The binder, a nanobody, covers a mostly helical surface of peptidyl-tRNA hydrolase. Glutamates crowd this face, alongside a lysine and a patch of aromatic and aliphatic side chains that extends onto a neighboring strand and nearby loops.

Target sequence: MKQVIVMRADLNMSRGKIAAQACHGCLGAYKKTDDRILKKWESEGEKKVVLKVKDLEELFEIYELVKATNMPIYLVYDAGHTEVPRSTITCLGIGPDEDEKIDKITKDLKLLK

Starting nanobody sequence: EVQLVESGGGVVQPGGSLRLSCAASGFTIGSYGTYWYRQAAGIERELIAYIDEIGIAFYVDSVKGRFTISRDNSENTMYLQMNSLRAEDTGLYYCARTRENVPVGSGSRESRFHWGQGTLVTVSS

The predicted pose of the binder on its target:
């Protein structure tokens, strides 16, 4: 069992901002996950992997692929942009779910370093 | 077989409006996210709008507030309402849907999507 957070590489966010946005992705996807899967993921140590995509277009491609499955998914918006018509999508939380299901969609993505 | 057909392009003065249509066949438009792209002469196609399967719309900054993406599931058709048109909006407008079982970022953009043939929008005085 693992959870994946997919970050946009083109937003030039600070380390603290990345951490906060990833937390939103983790929590949002967790809340959509079946309790049986949550218990297993928690018992295994709550493995998380943070990956990156080049831009918003690639993020939407991942979003759509996951939406075609039954895996939990959550799009994260930058809260600092919610007061204006322009909202920035920063990352995507996926799972937790079985490694094989997540890997089919995310195996070619690079780690965020 | 997945097919997308754009229509509604034409010549319009700056400040004018157009409504583009994207008729889908071979799939149910409400079951997938669908995209609008545009291509100006000598430039790669650029994403301008996306609507997901539940009807949530997303826009790039250059069209936000001027363009509205929508769909009619009973007509199996997606729309792009374009208002306050500018000369820089001139181009070939495509609707698109992702292909299944293609890795993200692999190959060319053209190979990762099902595309329509495009509809031409010209904004000139």
């Amino acid at each position: 069992m693992k959870q994946v957070i997919v970050m946009r590489a083109d937003l030039n966010m600070s380390r603290g901002k990345i951490a906060a946005q990833a937390c939103h992705g983790c929590l949002g996807a967790y809340k959509k996950t079946d309790d049986r899967i949550l218990k297993k993921w928690e018992s295994e140590g709550e493995k998380k992997v943070v990956l990156k995509v080049k831009d918003l277009e690639e993020l939407f491609e991942i979003y759509e692929l996951v939406k075609a499955t039954n895996m939990p998914i959550y799009l994260v918006y930058d809260a600092g942009h919610t007061e204006v018509p322009r909202s920035t999508i920063t990352c995507l939380g996926i799972g937790p779910d079985e490694d094989e299901k997540i890997d089919k969609i995310t195996k070619d993505l690079k780690l965020l370093k | 077989e997945v097919q997308l057909v754009e229509s509604g392009g034409g010549v319009v003065q700056p400040g004018g409006s157009l409504r583009l249509s994207c008729a889908a066949s071979g799939f149910t438009i409400g079951s997938y996210g669908t995209y609008w792209y545009r291509q100006a002469a000598g430039i790669e196609r650029e994403l301008i709008a996306y609507i997901d399967e539940i009807g949530i719309a997303f826009y790039v900054d250059s069209v936000k507030g001027r363009f509205t993406i929508s769909r009619d599931n009973s007509e199996n058709t997606m729309y792009l309402q374009m208002n306050s048109l500018r000369a820089e909006d001139t181009g070939l407008y495509y609707c698109a849907r992702t292909r299944e079982n293609v890795p993200v970022g692999s190959g060319s953009r053209e190979s990762r999507f099902h595309w329509g043939q495009g509809t031409l929008v010209t904004v000139s005085s």

Numbering runs sequentially along each chain and follows no antibody scheme. Every structure and outcome here is a computed view of the interface, and none is a laboratory measurement.

The starting design is the first baseline. Its CDR2 lies over target F60, Y63 and K67, CDR1 meets target E64, and CDR3 runs along the helix from target E57 to E64. Framework residues Y37 and L47 rest against target E57.

The first candidate changes G to H at position 105, in CDR3. The bottom line is much poorer predicted binding. Binder G105 only grazes target E58, yet with histidine there the nanobody cannot be placed reliably on the target. So faint a contact does not explain the loss. The loop may need glycine's backbone freedom, or it may lack room for a ring.

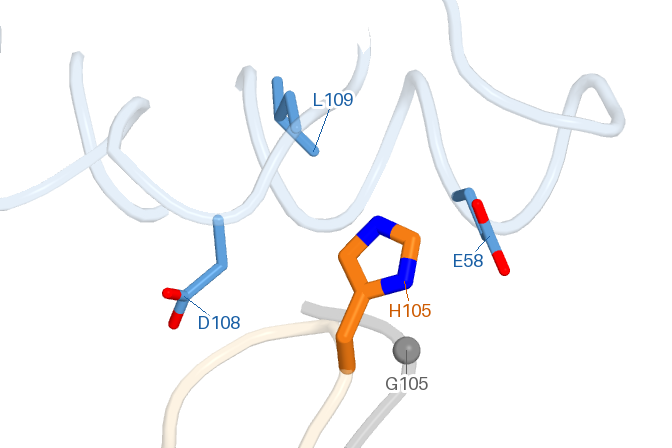
G to H at position 105, with the old residue in gray, the new side chain in orange, and target E58, D108 and L109 in blue. Only one of the repeated predictions is pictured each time, with dashes for its possible hydrogen bonds; the text counts only contacts that most of the models share.

With F to Y at position 113 installed in CDR3, the nanobody is predicted to be a roughly equivalent binder. The ring still lies against target E61, and the new hydroxyl adds a hydrogen bond to it. Elsewhere, binder D52 loses its packing against target Y63. The new bond may do little more than repay the cost of displacing water. The baseline keeps F113.

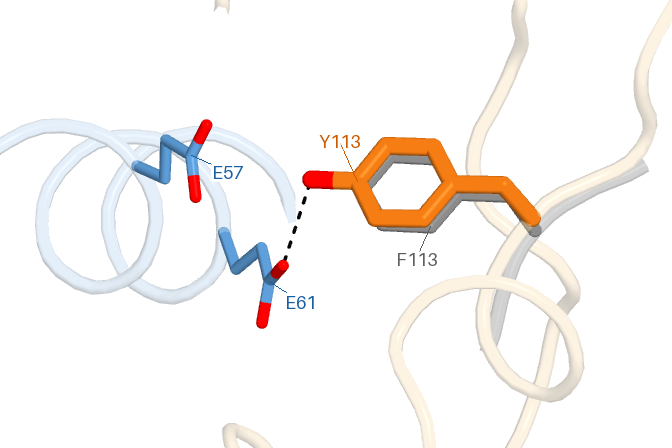
F to Y at position 113, shown with target E57 and E61.

Computed affinity following E to S at position 53, in CDR2, turns out higher. Binder E53 leans on target K67 and forms a salt bridge with it, whereas serine hardly reaches the lysine. The contacts alone do not account for the gain. One possibility is that a long acidic side chain costs more near this acidic surface than its salt bridge returns. S53 enters the baseline.

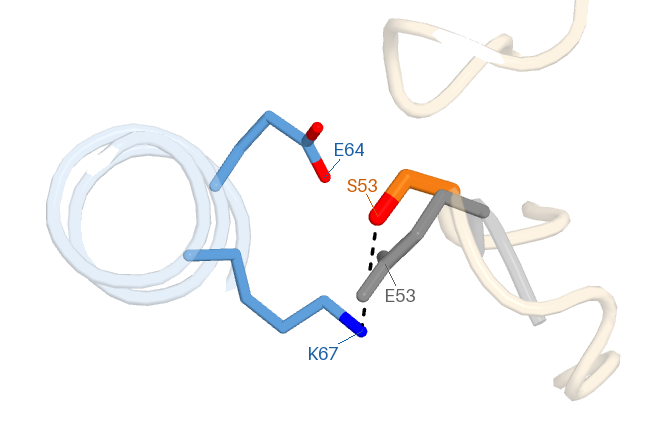
E to S at position 53, shown with target E64 and K67.

Consider Y to N at position 32, in CDR1. Relative to the baseline, predicted affinity is essentially unchanged. Tyrosine and asparagine both make only glancing contact with target E64, which suggests that the ring contributes little to the interface. Y32 stays.

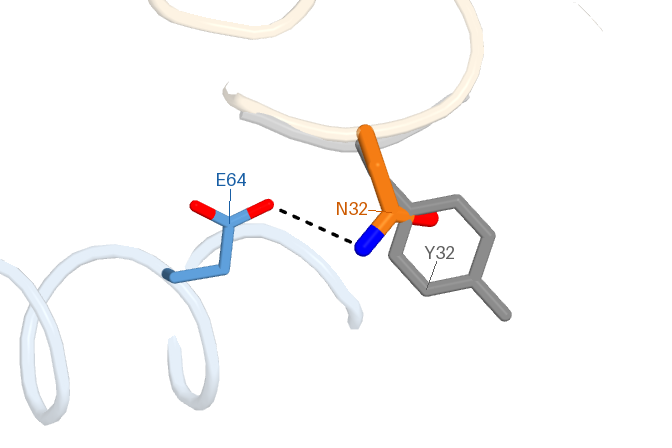
Y to N at position 32, shown with target E64.

With F to V at position 58, in CDR2, the nanobody is expected to bind less tightly. Binder F58 nestles among target F60, L75, Y77 and I89. Valine still meets F60 and I89 but falls short of the strand residues L75 and Y77. Hydrophobic character without enough reach appears insufficient for this patch, and the baseline retains F58.

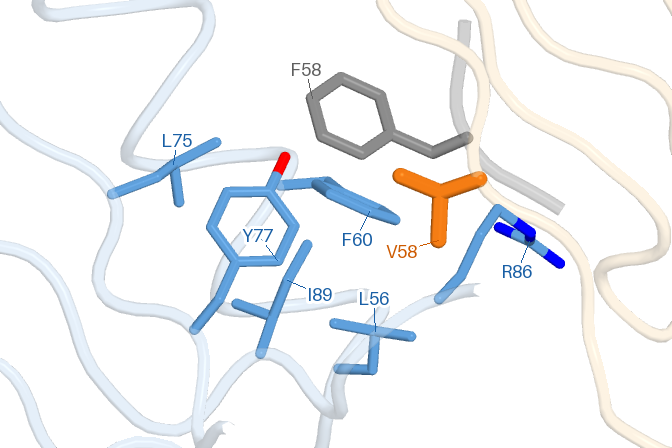
F to V at position 58, with target residues including F60, L75, Y77 and I89.

The bottom line on R to Y at position 112, in CDR3, is much poorer modelled binding. In the current baseline, binder R112 forms a salt bridge with target E61. The tyrosine candidate yields no trustworthy bound arrangement, so its contacts cannot be read. Trading a flexible, positive side chain for a neutral ring plausibly removes an anchor on the acidic helix. R112 stays.

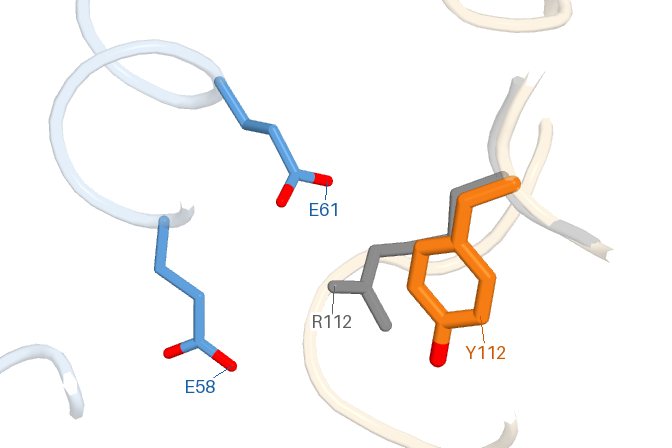
R to Y at position 112, with the candidate laid onto the baseline's pose beside target E58 and E61.

With Y to I at position 35 installed in CDR1, the nanobody is predicted to be a far inferior binder. Binder Y35 rests against target F60 in this baseline, and with isoleucine the position of the whole nanobody becomes uncertain. The cause could be the loss of that contact or a poor local fit for a beta-branched side chain, and this candidate cannot separate the two. The edit is not carried forward.

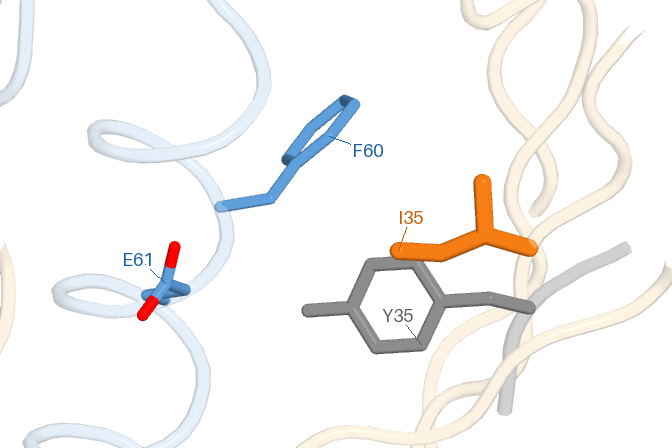
Y to I at position 35, shown with target F60 and E61.

Predicted affinity following R to K at position 112, in CDR3, turns out far lower. Lysine preserves the charge that binder R112 offers to target E61, but no dependable complex emerges. Positive charge alone therefore seems insufficient. Arginine reaches farther, and its flat guanidinium group can hydrogen-bond to a carboxylate in a geometry that lysine cannot copy. The baseline is unchanged.

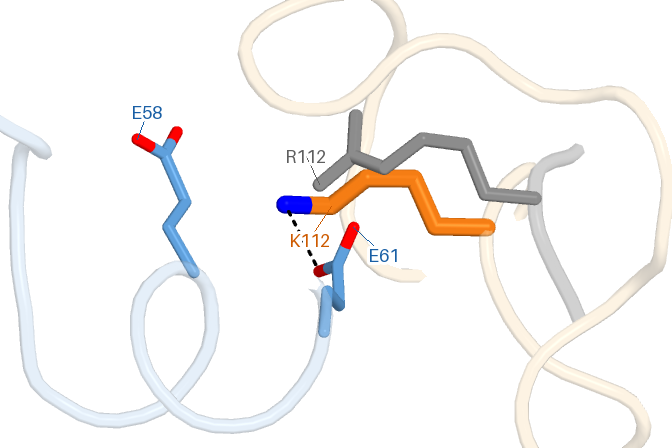
R to K at position 112, shown with target E58 and E61.

Consider I to D at position 54, in CDR2. Relative to the baseline, modelled affinity is raised. Isoleucine merely brushes target K67, while aspartate forms a salt bridge with it. That lysine lost an acidic partner when binder position 53 became serine, and position 54 appears to be a better place from which to supply one. D54 joins S53 in the baseline.

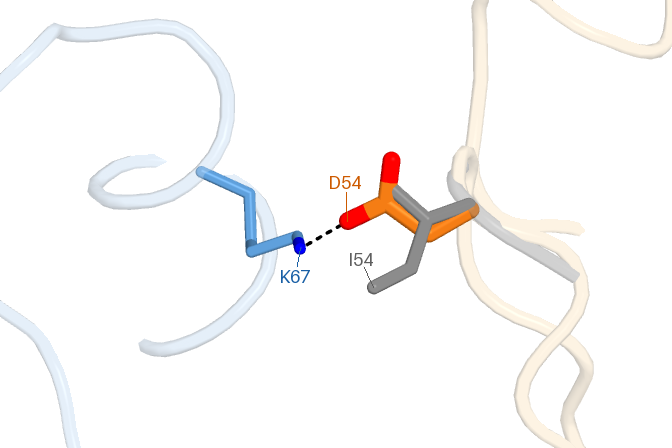
I to D at position 54, shown with target K67.

With T to R at position 98, in CDR3, the nanobody is expected to bind more tightly. In this baseline, binder T98 sits at the very edge of contact with target E61 and E64. Arginine forms a salt bridge with E61 and lies against both E61 and L65. It probably suits the site because its long stem can cover nonpolar surface while its tip pairs with the acid. The baseline now carries S53, D54 and R98.

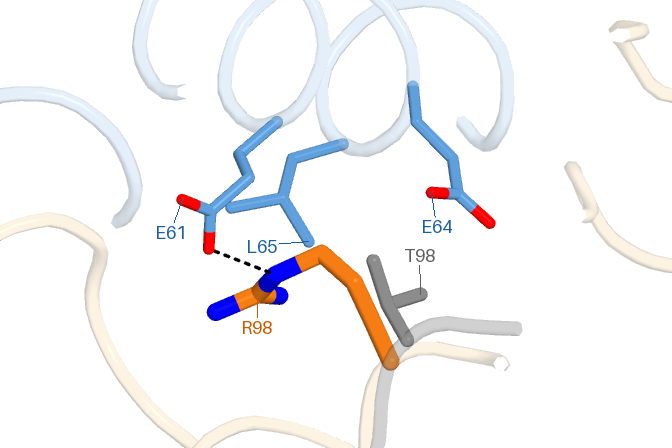
T to R at position 98, shown with target E61, E64 and L65.

For Y to I at position 50, in CDR2, the bottom line is poorer predicted binding. Binder Y50 spans the rings of target F60 and Y63, while isoleucine reaches only F60. A broad aromatic side chain seems to cover this pair better than a shorter, branched one. Y50 is retained.

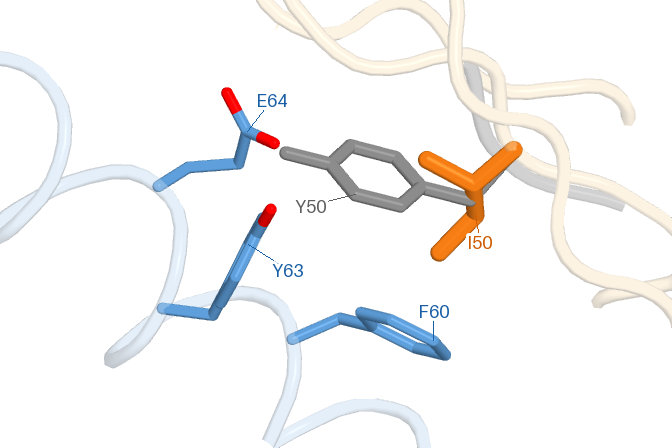
Y to I at position 50, shown with target F60, Y63 and E64.

With F to M at position 58 installed in CDR2, the candidate is modelled as a roughly equivalent binder. Binder F58 now contacts target F60, Y63, L75 and I89, and methionine keeps all of these except I89. Unlike valine, it extends to L75, which suggests that nonpolar reach matters more here than aromaticity. With no clear gain, the baseline keeps F58.

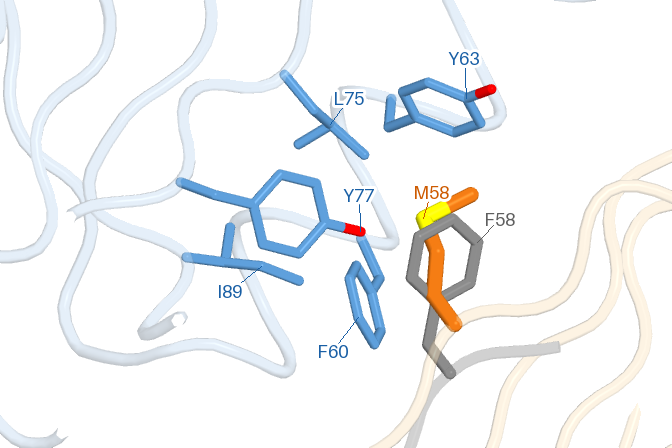
F to M at position 58, shown with target F60, Y63, L75, Y77 and I89.

Computed affinity following V to H at position 104, in CDR3, turns out lower. Binder V104 tucks against target E58, E61 and I62. Histidine keeps E61 and I62 but exchanges E58 for target L109. Elsewhere in the loop, binder R98 loses its packing against target E61, as does binder R109 against target E57. The larger, more polar ring may be nudging CDR3 out of its close fit. V104 stays.

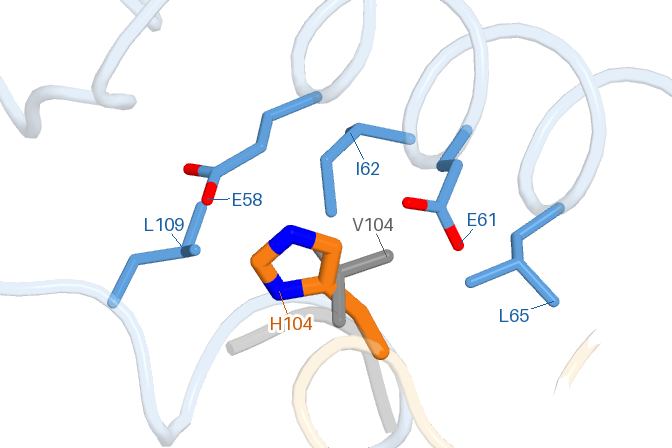
V to H at position 104, shown with target E58, E61, I62, L65 and L109.

Consider Y to E at position 35, in CDR1. Predicted affinity is neither clearly raised nor clearly lowered. In this baseline, binder Y35 hydrogen-bonds to target E64. Glutamate makes no lasting contact with the target, but binder Y50 picks up a hydrogen bond to E64, which may compensate. Tyrosine thus looks replaceable, and the isoleucine result may reflect that residue's branched shape or the earlier baseline in which it sits. Y35 remains in place.

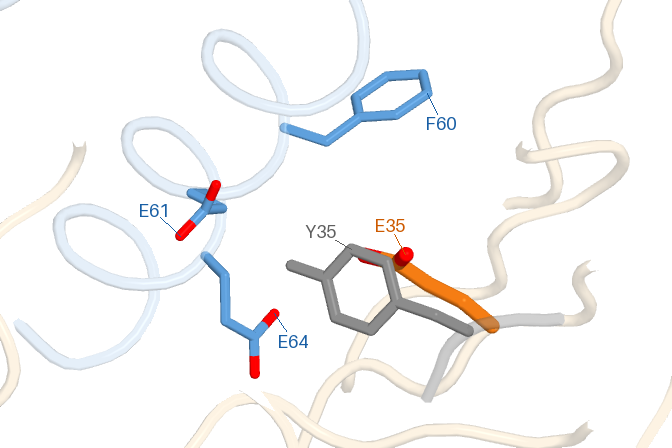
Y to E at position 35, shown with target F60, E61 and E64.

With R to L at position 112, in CDR3, the nanobody is expected to bind less tightly. Binder R112 now forms salt bridges with target E57 and E61, whereas leucine only skims E61. Binder R98 also loses contact with target L65. The drop is smaller than with tyrosine or lysine, perhaps because R98 now also pairs with E61, though the differing baselines prevent a clean comparison. R112 is kept.

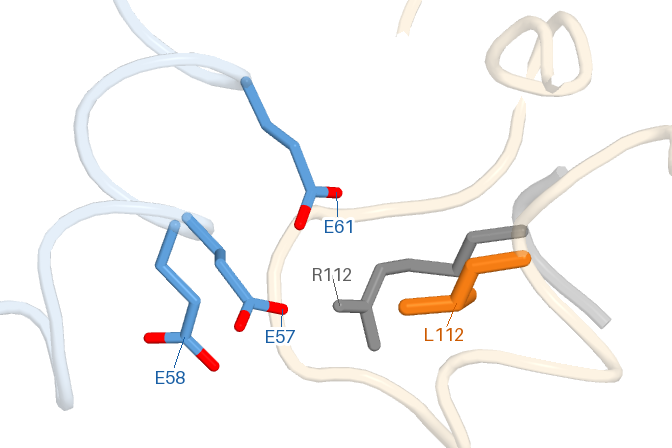
R to L at position 112, shown with target E57, E58 and E61.

The bottom line on Y to E at position 50, in CDR2, is much poorer computed binding. Like isoleucine, glutamate holds on to target F60 and loses Y63. It also places a negative charge close to target E64, and binder R98 no longer rests on target L65. Repulsion added to lost aromatic packing would explain why this edit costs more than isoleucine does. The baseline keeps Y50.

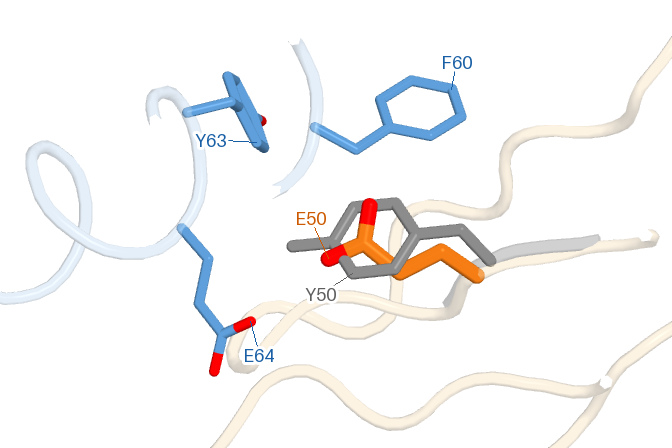
Y to E at position 50, shown with target F60, Y63 and E64.

The best design in the series combines E to S at position 53, I to D at position 54 and T to R at position 98. It is predicted to bind far better than the starting nanobody, and its interface is modelled with confidence.

Final nanobody sequence: EVQLVESGGGVVQPGGSLRLSCAASGFTIGSYGTYWYRQAAGIERELIAYIDSDGIAFYVDSVKGRFTISRDNSENTMYLQMNSLRAEDTGLYYCARRRENVPVGSGSRESRFHWGQGTLVTVSS

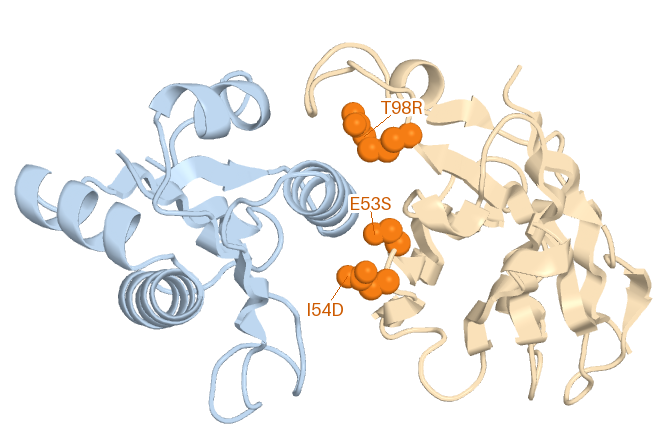
The whole final complex, with the target in pale blue, the binder in pale orange and the side chains that differ from the start as orange spheres.

Against this target, the predictions favor a binder that matches charge locally along the helix. Target E57 and E61 are met by CDR3 arginines at binder positions 98, 109 and 112. Arginine outperforms threonine at 98, and lysine, tyrosine and leucine at 112, while the case for R109 rests on its contacts alone. Target K67 is met by binder D52 and D54, with serine preferred to glutamate between them. Binder Y37 and L47 against target E57, and the backbone of binder G33 against target E64, also contribute contacts, but no candidate tests them.

Over target F60, Y63 and L75, the predictions favor large side chains with ample nonpolar surface: tyrosine at binder position 50, and phenylalanine or methionine at 58. In CDR3 they prefer compact V104 and G105 to histidine. There is some latitude at binder position 32, which accepts asparagine, and at 113, which accepts tyrosine, while 35 tolerates glutamate but fares badly with isoleucine. They argue against shortening the side chains over the aromatic patch, adding bulk at 104 or 105, replacing R112 even with another positive residue, and placing an acid at position 50, beside target E64.